Substitutions in a nanobody against CutA

The starting design is a 126-residue nanobody (VHH) modelled against the divalent-cation tolerance protein CutA from Planctomycetota. It sits on the target mainly through its CDR3 loop, with help from CDR2 and CDR1. All structures and binding effects here are computed predictions, not experimental findings.

Target sequence: MSDSPHVDTESEVVLVLSTFSDLATAETCAKHLVEHSNAACVQIDGPIRSVYQWKGDIQTDEEFRLLVKTSPESLDECVTALKQHHPYELPEIVVLHAHASAAYASWVTEQTSGRK

Starting nanobody: EVQLQASGGGLVQAGGSLRLSCAASGRTSRLNAMAWFRQAPGKEREFVTAISKKGDFSSYTDSVKGRFTISRDNAKNTVYLEMNSLKPEDTAVYYCATTENPRAGFGRNEGIYDYWGQGTQVTVSS

This is the structural model for those sequences.
């Protein structure tokens, strides 16, 4: 069935994942990214539990996840701004390239083009 | 190998102010976030506030927002807590804490802090 709806492979968005120890700081960073057109949308989820090793012991921390929606063209500036507004010395910054619906990808591109 | 010395507590009337200090000594070059916790009689120790390594980010528990200010002087390896508009509910032993973990910006969980001070008593009379 070739007529099924498809995500257009030319319609790209970039997802940037990061985590914060504090909701207020995560919200401040998210607002900055949107206000400065580094991101079209930032979703904040949490609290989440982060499990990792530190000094030989298993740690469990409470964090808040940011999911940043940006364009390929704005990725470098977005990551730079994210680092500047992140309180961690070694923050998680993970980049995923994704295909999206054409209308959504166009909206992301418009929101990150600097034409606000 | 890192020692924290908290000071500046005391007895104060409701509405009054105090300034706490916490000086770090020893191997301080890798210290990261610094925080204040407090423990009231009969209660679990709770997060009050934290500040990032460079001092450019801070976080506060809701009950102290607008009344307490954290700051740090990295040249002196000292963190401060300016407490204004004190209430009887602020009565507690105040503990400073720090971590070497670069991923612990201002974590609210006690388990991320590697080093703890002995505490300083703050008593707010009604």
């Amino acid at each position: 069935m070739s007529d099924s709806p498809h995500v257009d492979t030319e319609s790209e968005v970039v997802l940037v994942l990061s985590t914060f120890s504090d909701l207020a700081t995560a919200e401040t960073c998210a607002k900055h990214l949107v206000e400065h057109s580094n991101a079209a949308c930032v979703q904040i989820d949490g609290p989440i539990r982060s499990v990792y090793q530190w000094k030989g012991d298993i740690q469990t921390d409470e964090e808040f996840r940011l999911l940043v929606k940006t364009s390929p063209e704005s990725l470098d500036e977005c990551v730079t701004a994210l680092k500047q507004h992140h309180p961690y010395e070694l923050p998680e910054i993970v980049v995923l390239h994704a295909h999206a619906s054409a209308a959504y990808a166009s909206w992301v591109t418009e929101q990150t083009s600097g034409r606000k | 190998e890192v020692q924290l010395q908290a000071s500046g507590g005391g007895l104060v009337q409701a509405g009054g102010s105090l300034r706490l200090s916490c000086a770090a000594s020893g191997r301080t070059s890798r210290l990261n976030a610094m925080a204040w916790f407090r423990q009231a009689p009969g209660k679990e120790r709770e997060f009050v506030t934290a500040i990032s390594k460079k001092g450019d980010f801070s976080s506060y528990t809701d009950s102290v927002k607008g009344r307490f200010t954290i700051s740090r002087d990295n040249a002196k390896n000292t963190v401060y807590l300016e407490m204004n508009s004190l209430k009887p509910e602020d009565t507690a032993v105040y503990y400073c804490a720090t971590t070497e973990n670069p991923r612990a910006g201002f974590g609210r969980n006690e388990g991320i802090y590697d080093y703890w001070g002995q505490g300083t008593q703050v008593t707010v009379s009604s």

Numbering is sequential along each chain and follows no antibody scheme. In CDR3, E100, N101, P102 and D114 gather around the target's W54, with E100 and D114 also forming salt bridges to its K55. P102 pairs backbone to backbone with the target's E89 and L90. In CDR2, F57 rests on the target's T25, H85, H86 and P87, while K53 forms a salt bridge to its E89. Each round alters the incumbent, the best nanobody so far.

1. S52 in CDR2 only grazes the target's P87, as A104 in CDR3 does its Y88. What does S52N+A104R do to predicted affinity? It raises it, and both substitutions enter the incumbent. N52 packs on P87 and hydrogen-bonds to its backbone. R104 lies against the target's Y52 and forms salt bridges with its D61 and E63. Longer side chains seem to bridge gaps that the short ones left, with arginine suiting the acidic strand residues, though the credit cannot be divided.

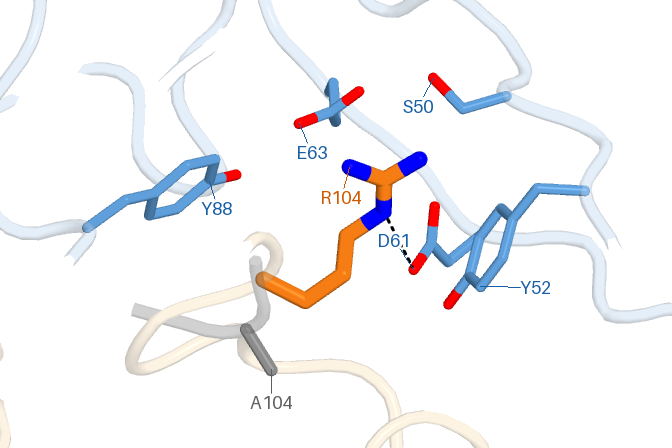
A104R beside the target's Y52, D61, E63 and Y88, with the old side chain gray, the new one orange and target residues blue. These views use one predicted model apiece and draw its polar contacts as dashes; the discussion ignores those that don't recur across predictions.

2. In CDR3, P102 packs and pairs with the target's E89 and L90, and G107 hardly reaches its S21. Is predicted binding worse or better with P102K+G107S? Better, and both are carried forward. K102 keeps proline's contacts, while S107 hydrogen-bonds to the target's D61. Further along, N109 gains a hydrogen bond to the target's Q59, and I112 engages its Y52 and W54, although F57 loses its H86. The pair may let the loop settle more closely against the strands.

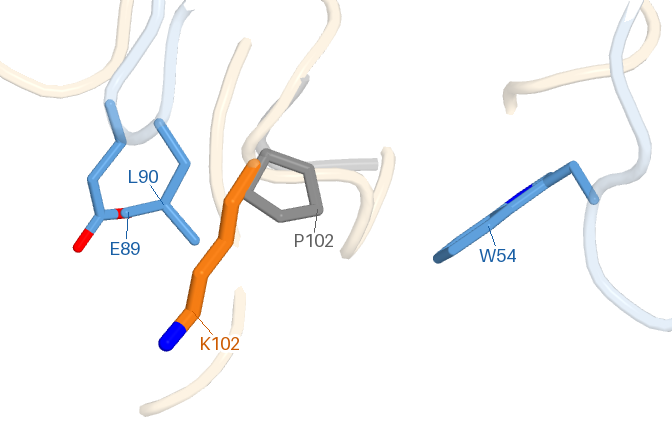
P102K with the target's W54, E89 and L90.

3. R104 packs on the target's Y52 and Y88 and forms a salt bridge with its E63. I112, also in CDR3, packs on the target's Y52, W54 and Q59 and makes a backbone hydrogen bond to W54. Is predicted binding lower or higher after R104W+I112S? Much lower, so the incumbent stands. The nanobody shifts, W104 lies against the target's S21 and Y88, and S112 finds no lasting contact. Losing a charge pair and a hydrophobic contact together probably loosens the loop.

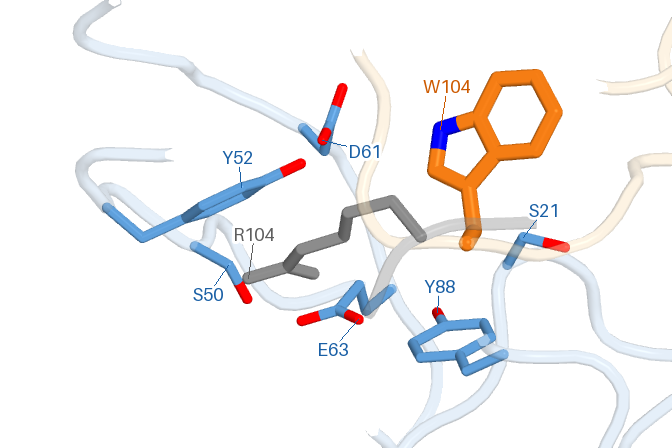
R104W among the target's S21, Y52, D61, E63 and Y88.

4. I112 lies across the target's Y52, W54 and Q59. What does I112V alone do to predicted affinity? It leaves it about where it was, and isoleucine stays. Valine keeps the backbone hydrogen bond to W54 but loses the packing, which suggests that isoleucine's extra carbon is not essential.

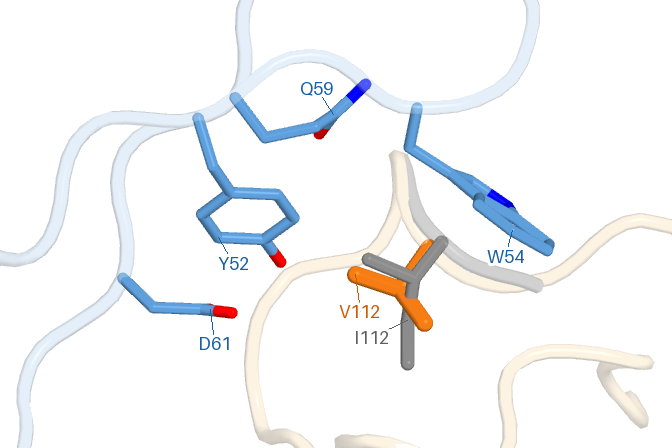
I112V near the target's Y52, W54 and Q59.

5. N101 in CDR3 packs on the target's W54, and K102 pairs with its E89 and L90. Is predicted binding worse or better with N101Y+K102N? Far worse, and the pair is dropped. The complex cannot be modelled reliably, so there are no new contacts to interpret. Tyrosine may be too bulky beside W54, but this round cannot separate the two substitutions.

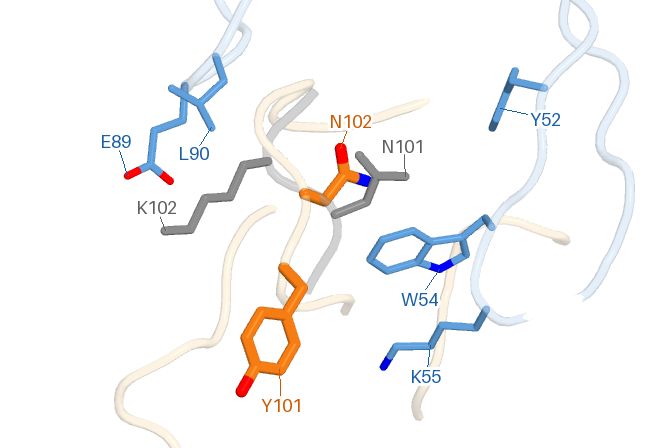
N101Y+K102N overlaid on the incumbent's pose, with the target's W54, E89 and L90.

6. N32 in CDR1 hydrogen-bonds to the target's E89, and F106 in CDR3 packs on its T25 and P87. Is predicted binding lower or higher after N32E+F106M? Essentially the same, so neither is kept. E32 puts a negative charge close to the acidic E89. M106 retains the packing and makes a backbone hydrogen bond to the target's S21. A penalty and a gain might cancel, or both might be small.

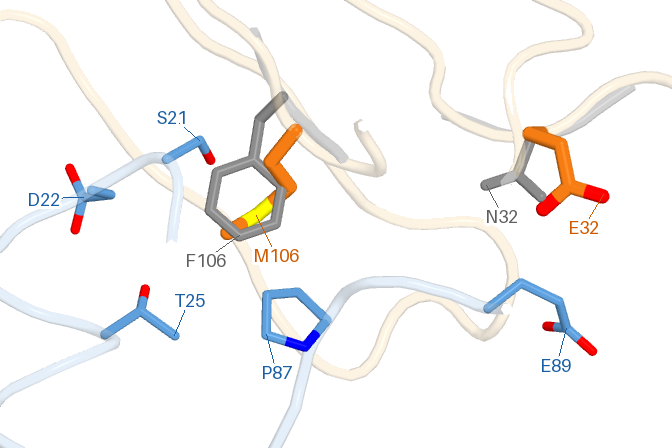
N32E+F106M with the target's S21, T25, P87 and E89.

7. G111 in CDR3 has only glancing contact with the target's W54 and Q59. What does G111L do to predicted affinity? It reduces it, and glycine stays. Leucine merely brushes Q59, while neighboring I112 loses its packing on the target's Y52 and Q59, and F57 leaves its T25. Glycine may allow a backbone shape that leucine disfavors.

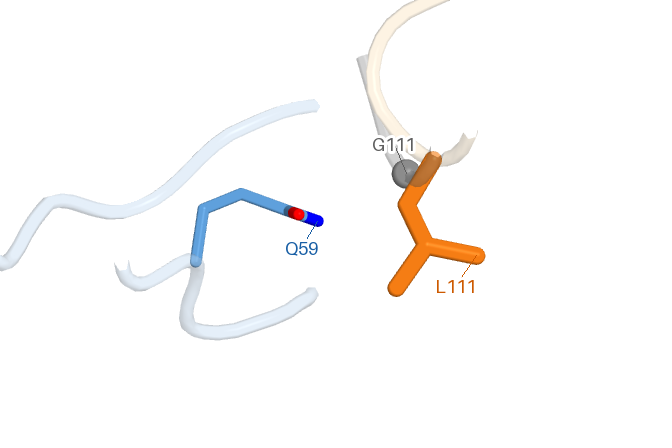
L111 from the G111L substitution, beside the target's Q59.

8. F57 in CDR2 rests on the target's T25, H85 and P87. Is predicted binding worse or better with F57L? Neither; it is about unchanged, and phenylalanine remains. Leucine packs on the target's H85, H86 and P87, although the nanobody's N52 loses its hydrogen bond to P87. This patch apparently does not require an aromatic ring.

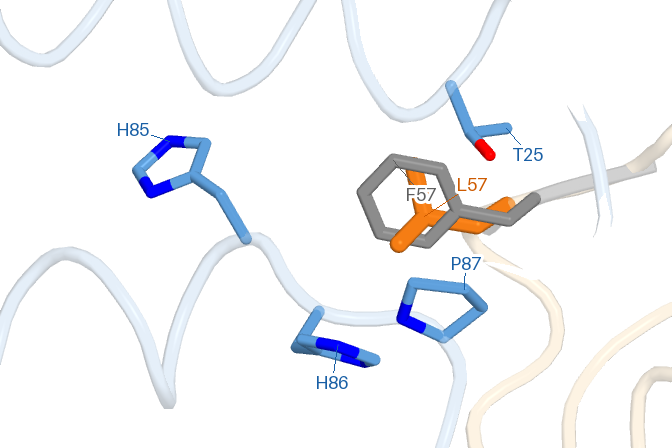
F57L with the target's T25, H85, H86 and P87.

9. K102 pairs with the target's E89 and L90. D114 in CDR3 hydrogen-bonds to the target's W54 and forms a salt bridge with its K55. Is predicted binding lower or higher after K102Y+D114Y? Far lower, and both are discarded. Y102 turns to the target's Y52, W54 and D61, giving up the backbone pairing, which R103 partly takes over. Y114 only packs on K55, and the nanobody's N52 loses the target's P87. The new aromatic contacts seem a poor trade for the displaced pairing and lost salt bridge.

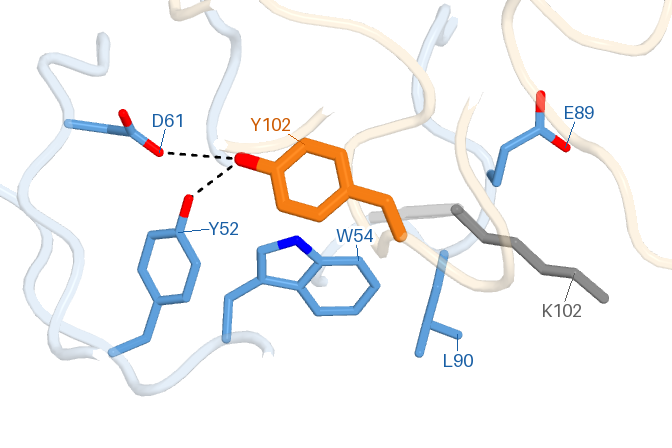
K102Y with the target's Y52, W54, D61, E89 and L90.

10. F106 packs on the target's T25 and P87. What does F106L do to predicted affinity? It raises it, and this variant becomes the incumbent. Leucine packs only on P87, while F57 regains the target's H86. A smaller hydrophobic side chain may fit more comfortably here, but the contacts alone do not explain the gain.

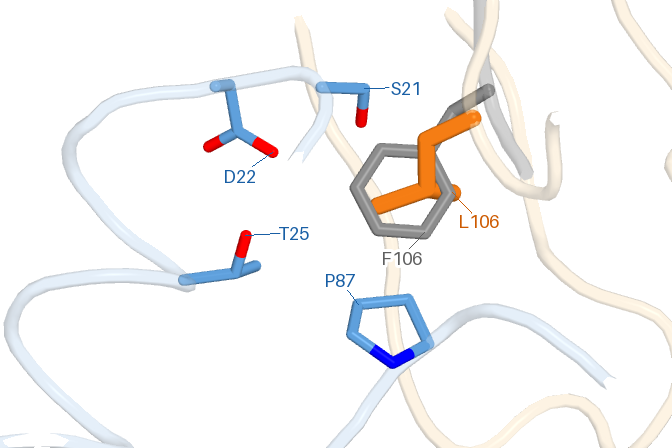
F106L near the target's S21, D22, T25 and P87.

11. F57 now covers the target's H85, H86 and P87, and D114 holds its W54 and K55. Is predicted binding worse or better with F57N+D114W? Much worse, so the incumbent is retained. N57 touches only P87, and W114 packs on K55 without the salt bridge or the hydrogen bond to W54. The nanobody's E100 also loses its packing on W54. As in round 9, removing aspartate's charge is a plausible cause, though it is not tested alone.

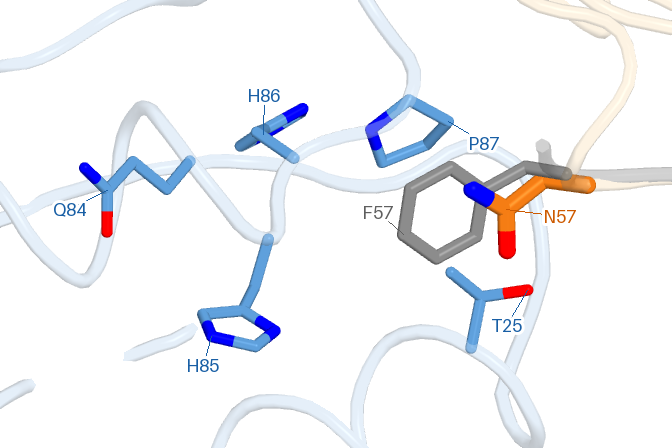
F57N with the target's T25, H85, H86 and P87.

12. The ring of F57 lies on the target's H85, H86 and P87. Is predicted binding lower or higher after F57Y? About the same, and the substitution is not adopted. Tyrosine packs on H85 and P87 and hydrogen-bonds to the H85 backbone. That bond may only repay the cost of taking the hydroxyl out of water.

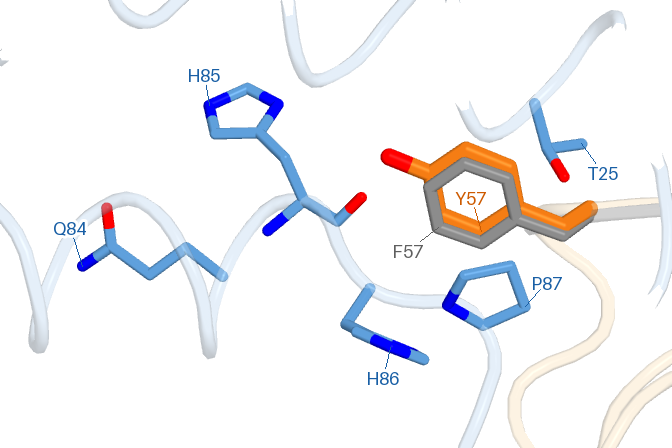
F57Y with the target's Q84, H85, H86 and P87.

13. F57 still spans the target's H85, H86 and P87. What does F57T do to predicted affinity? It leaves it essentially alone, and phenylalanine stays. Threonine touches only P87, and the nanobody's S59 gains a hydrogen bond to the target's D22. The histidine contacts thus appear dispensable. This points toward D114W as the larger problem in round 11, without clearing asparagine.

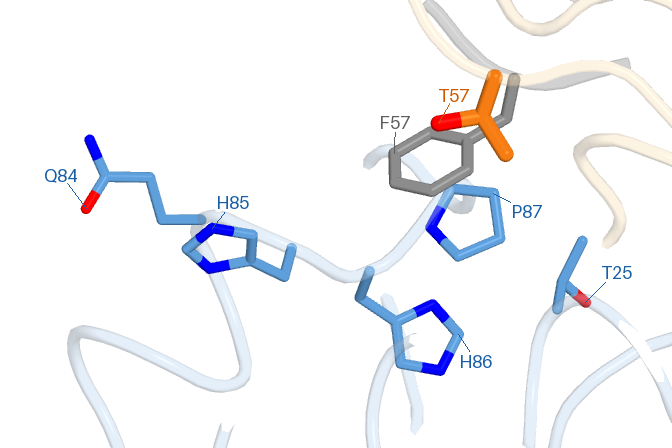
F57T with the target's T25, H85, H86 and P87.

14. N101 sits against the target's W54. Is predicted binding worse or better with N101R? Far worse, so asparagine is kept. As in round 5, no dependable pose emerges, and here one substitution is enough. Since tyrosine and arginine are both much larger than asparagine, limited room or a disturbed loop shape could account for both results.

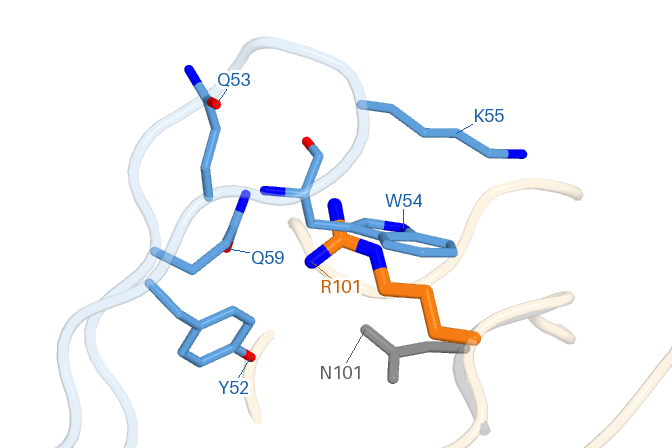
N101R overlaid on the incumbent's pose, with the target's Y52, W54 and K55.

15. R104 packs on and hydrogen-bonds to the target's Y52 and forms salt bridges with its D61 and E63. Its neighbor G105 just skims the target's P87 and Y88. Is predicted binding lower or higher after R104W+G105W? Much lower, and the incumbent is unchanged. W104 packs on the target's S50, Y52 and E63, and W105 on its P87 and Y88. However, the salt bridges vanish, the nanobody's N52 loses P87, and K102 loses its packing on the target's L90. Added bulk seems unable to replace these interactions, though either tryptophan could be responsible.

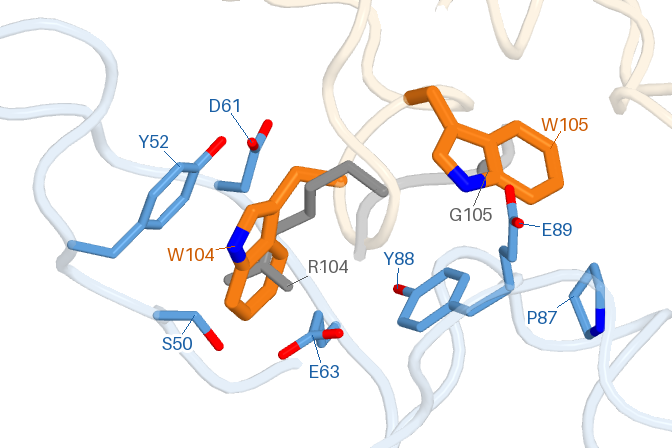
R104W+G105W with the target's Y52, D61, E63, P87 and Y88.

The best design overall comes from round 10 and carries S52N+P102K+A104R+F106L+G107S. It is predicted to bind far better than the starting design, and its interface is modelled with confidence.

Final nanobody: EVQLQASGGGLVQAGGSLRLSCAASGRTSRLNAMAWFRQAPGKEREFVTAINKKGDFSSYTDSVKGRFTISRDNAKNTVYLEMNSLKPEDTAVYYCATTENKRRGLSRNEGIYDYWGQGTQVTVSS

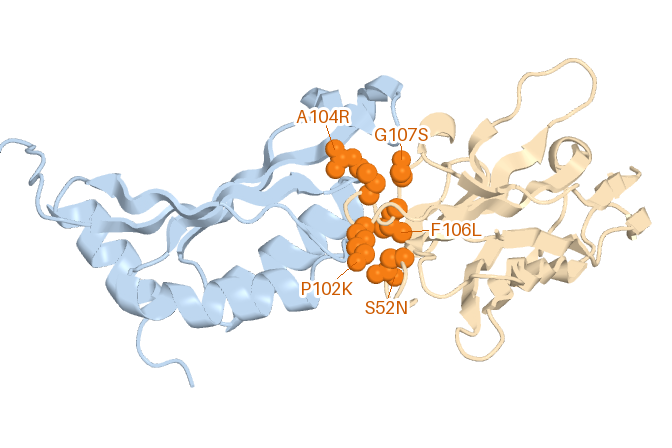
The whole final complex, with the target pale blue, the nanobody pale orange and side chains that differ from the start as orange spheres.

Against this target, the predictions favor an interface carried by CDR3, with charges matched to their partners: arginine at nanobody position 104 for the target's D61 and E63, and aspartate at 114 for its K55 and W54. Both preferences are inferred from paired substitutions. They also favor compact asparagine at 101 beside the target's W54, a residue at 102 that preserves backbone pairing with its E89 and L90, as lysine does, and glycine at 111. Around the target's P87, leucine is preferred to phenylalanine at 106, and asparagine at 52 supplies a hydrogen bond. Position 57 tolerates phenylalanine, leucine, tyrosine or threonine, and 112 accepts isoleucine or valine. The models argue against large side chains at 101 and 111, and against trading the charges at 104 and 114 for aromatic bulk.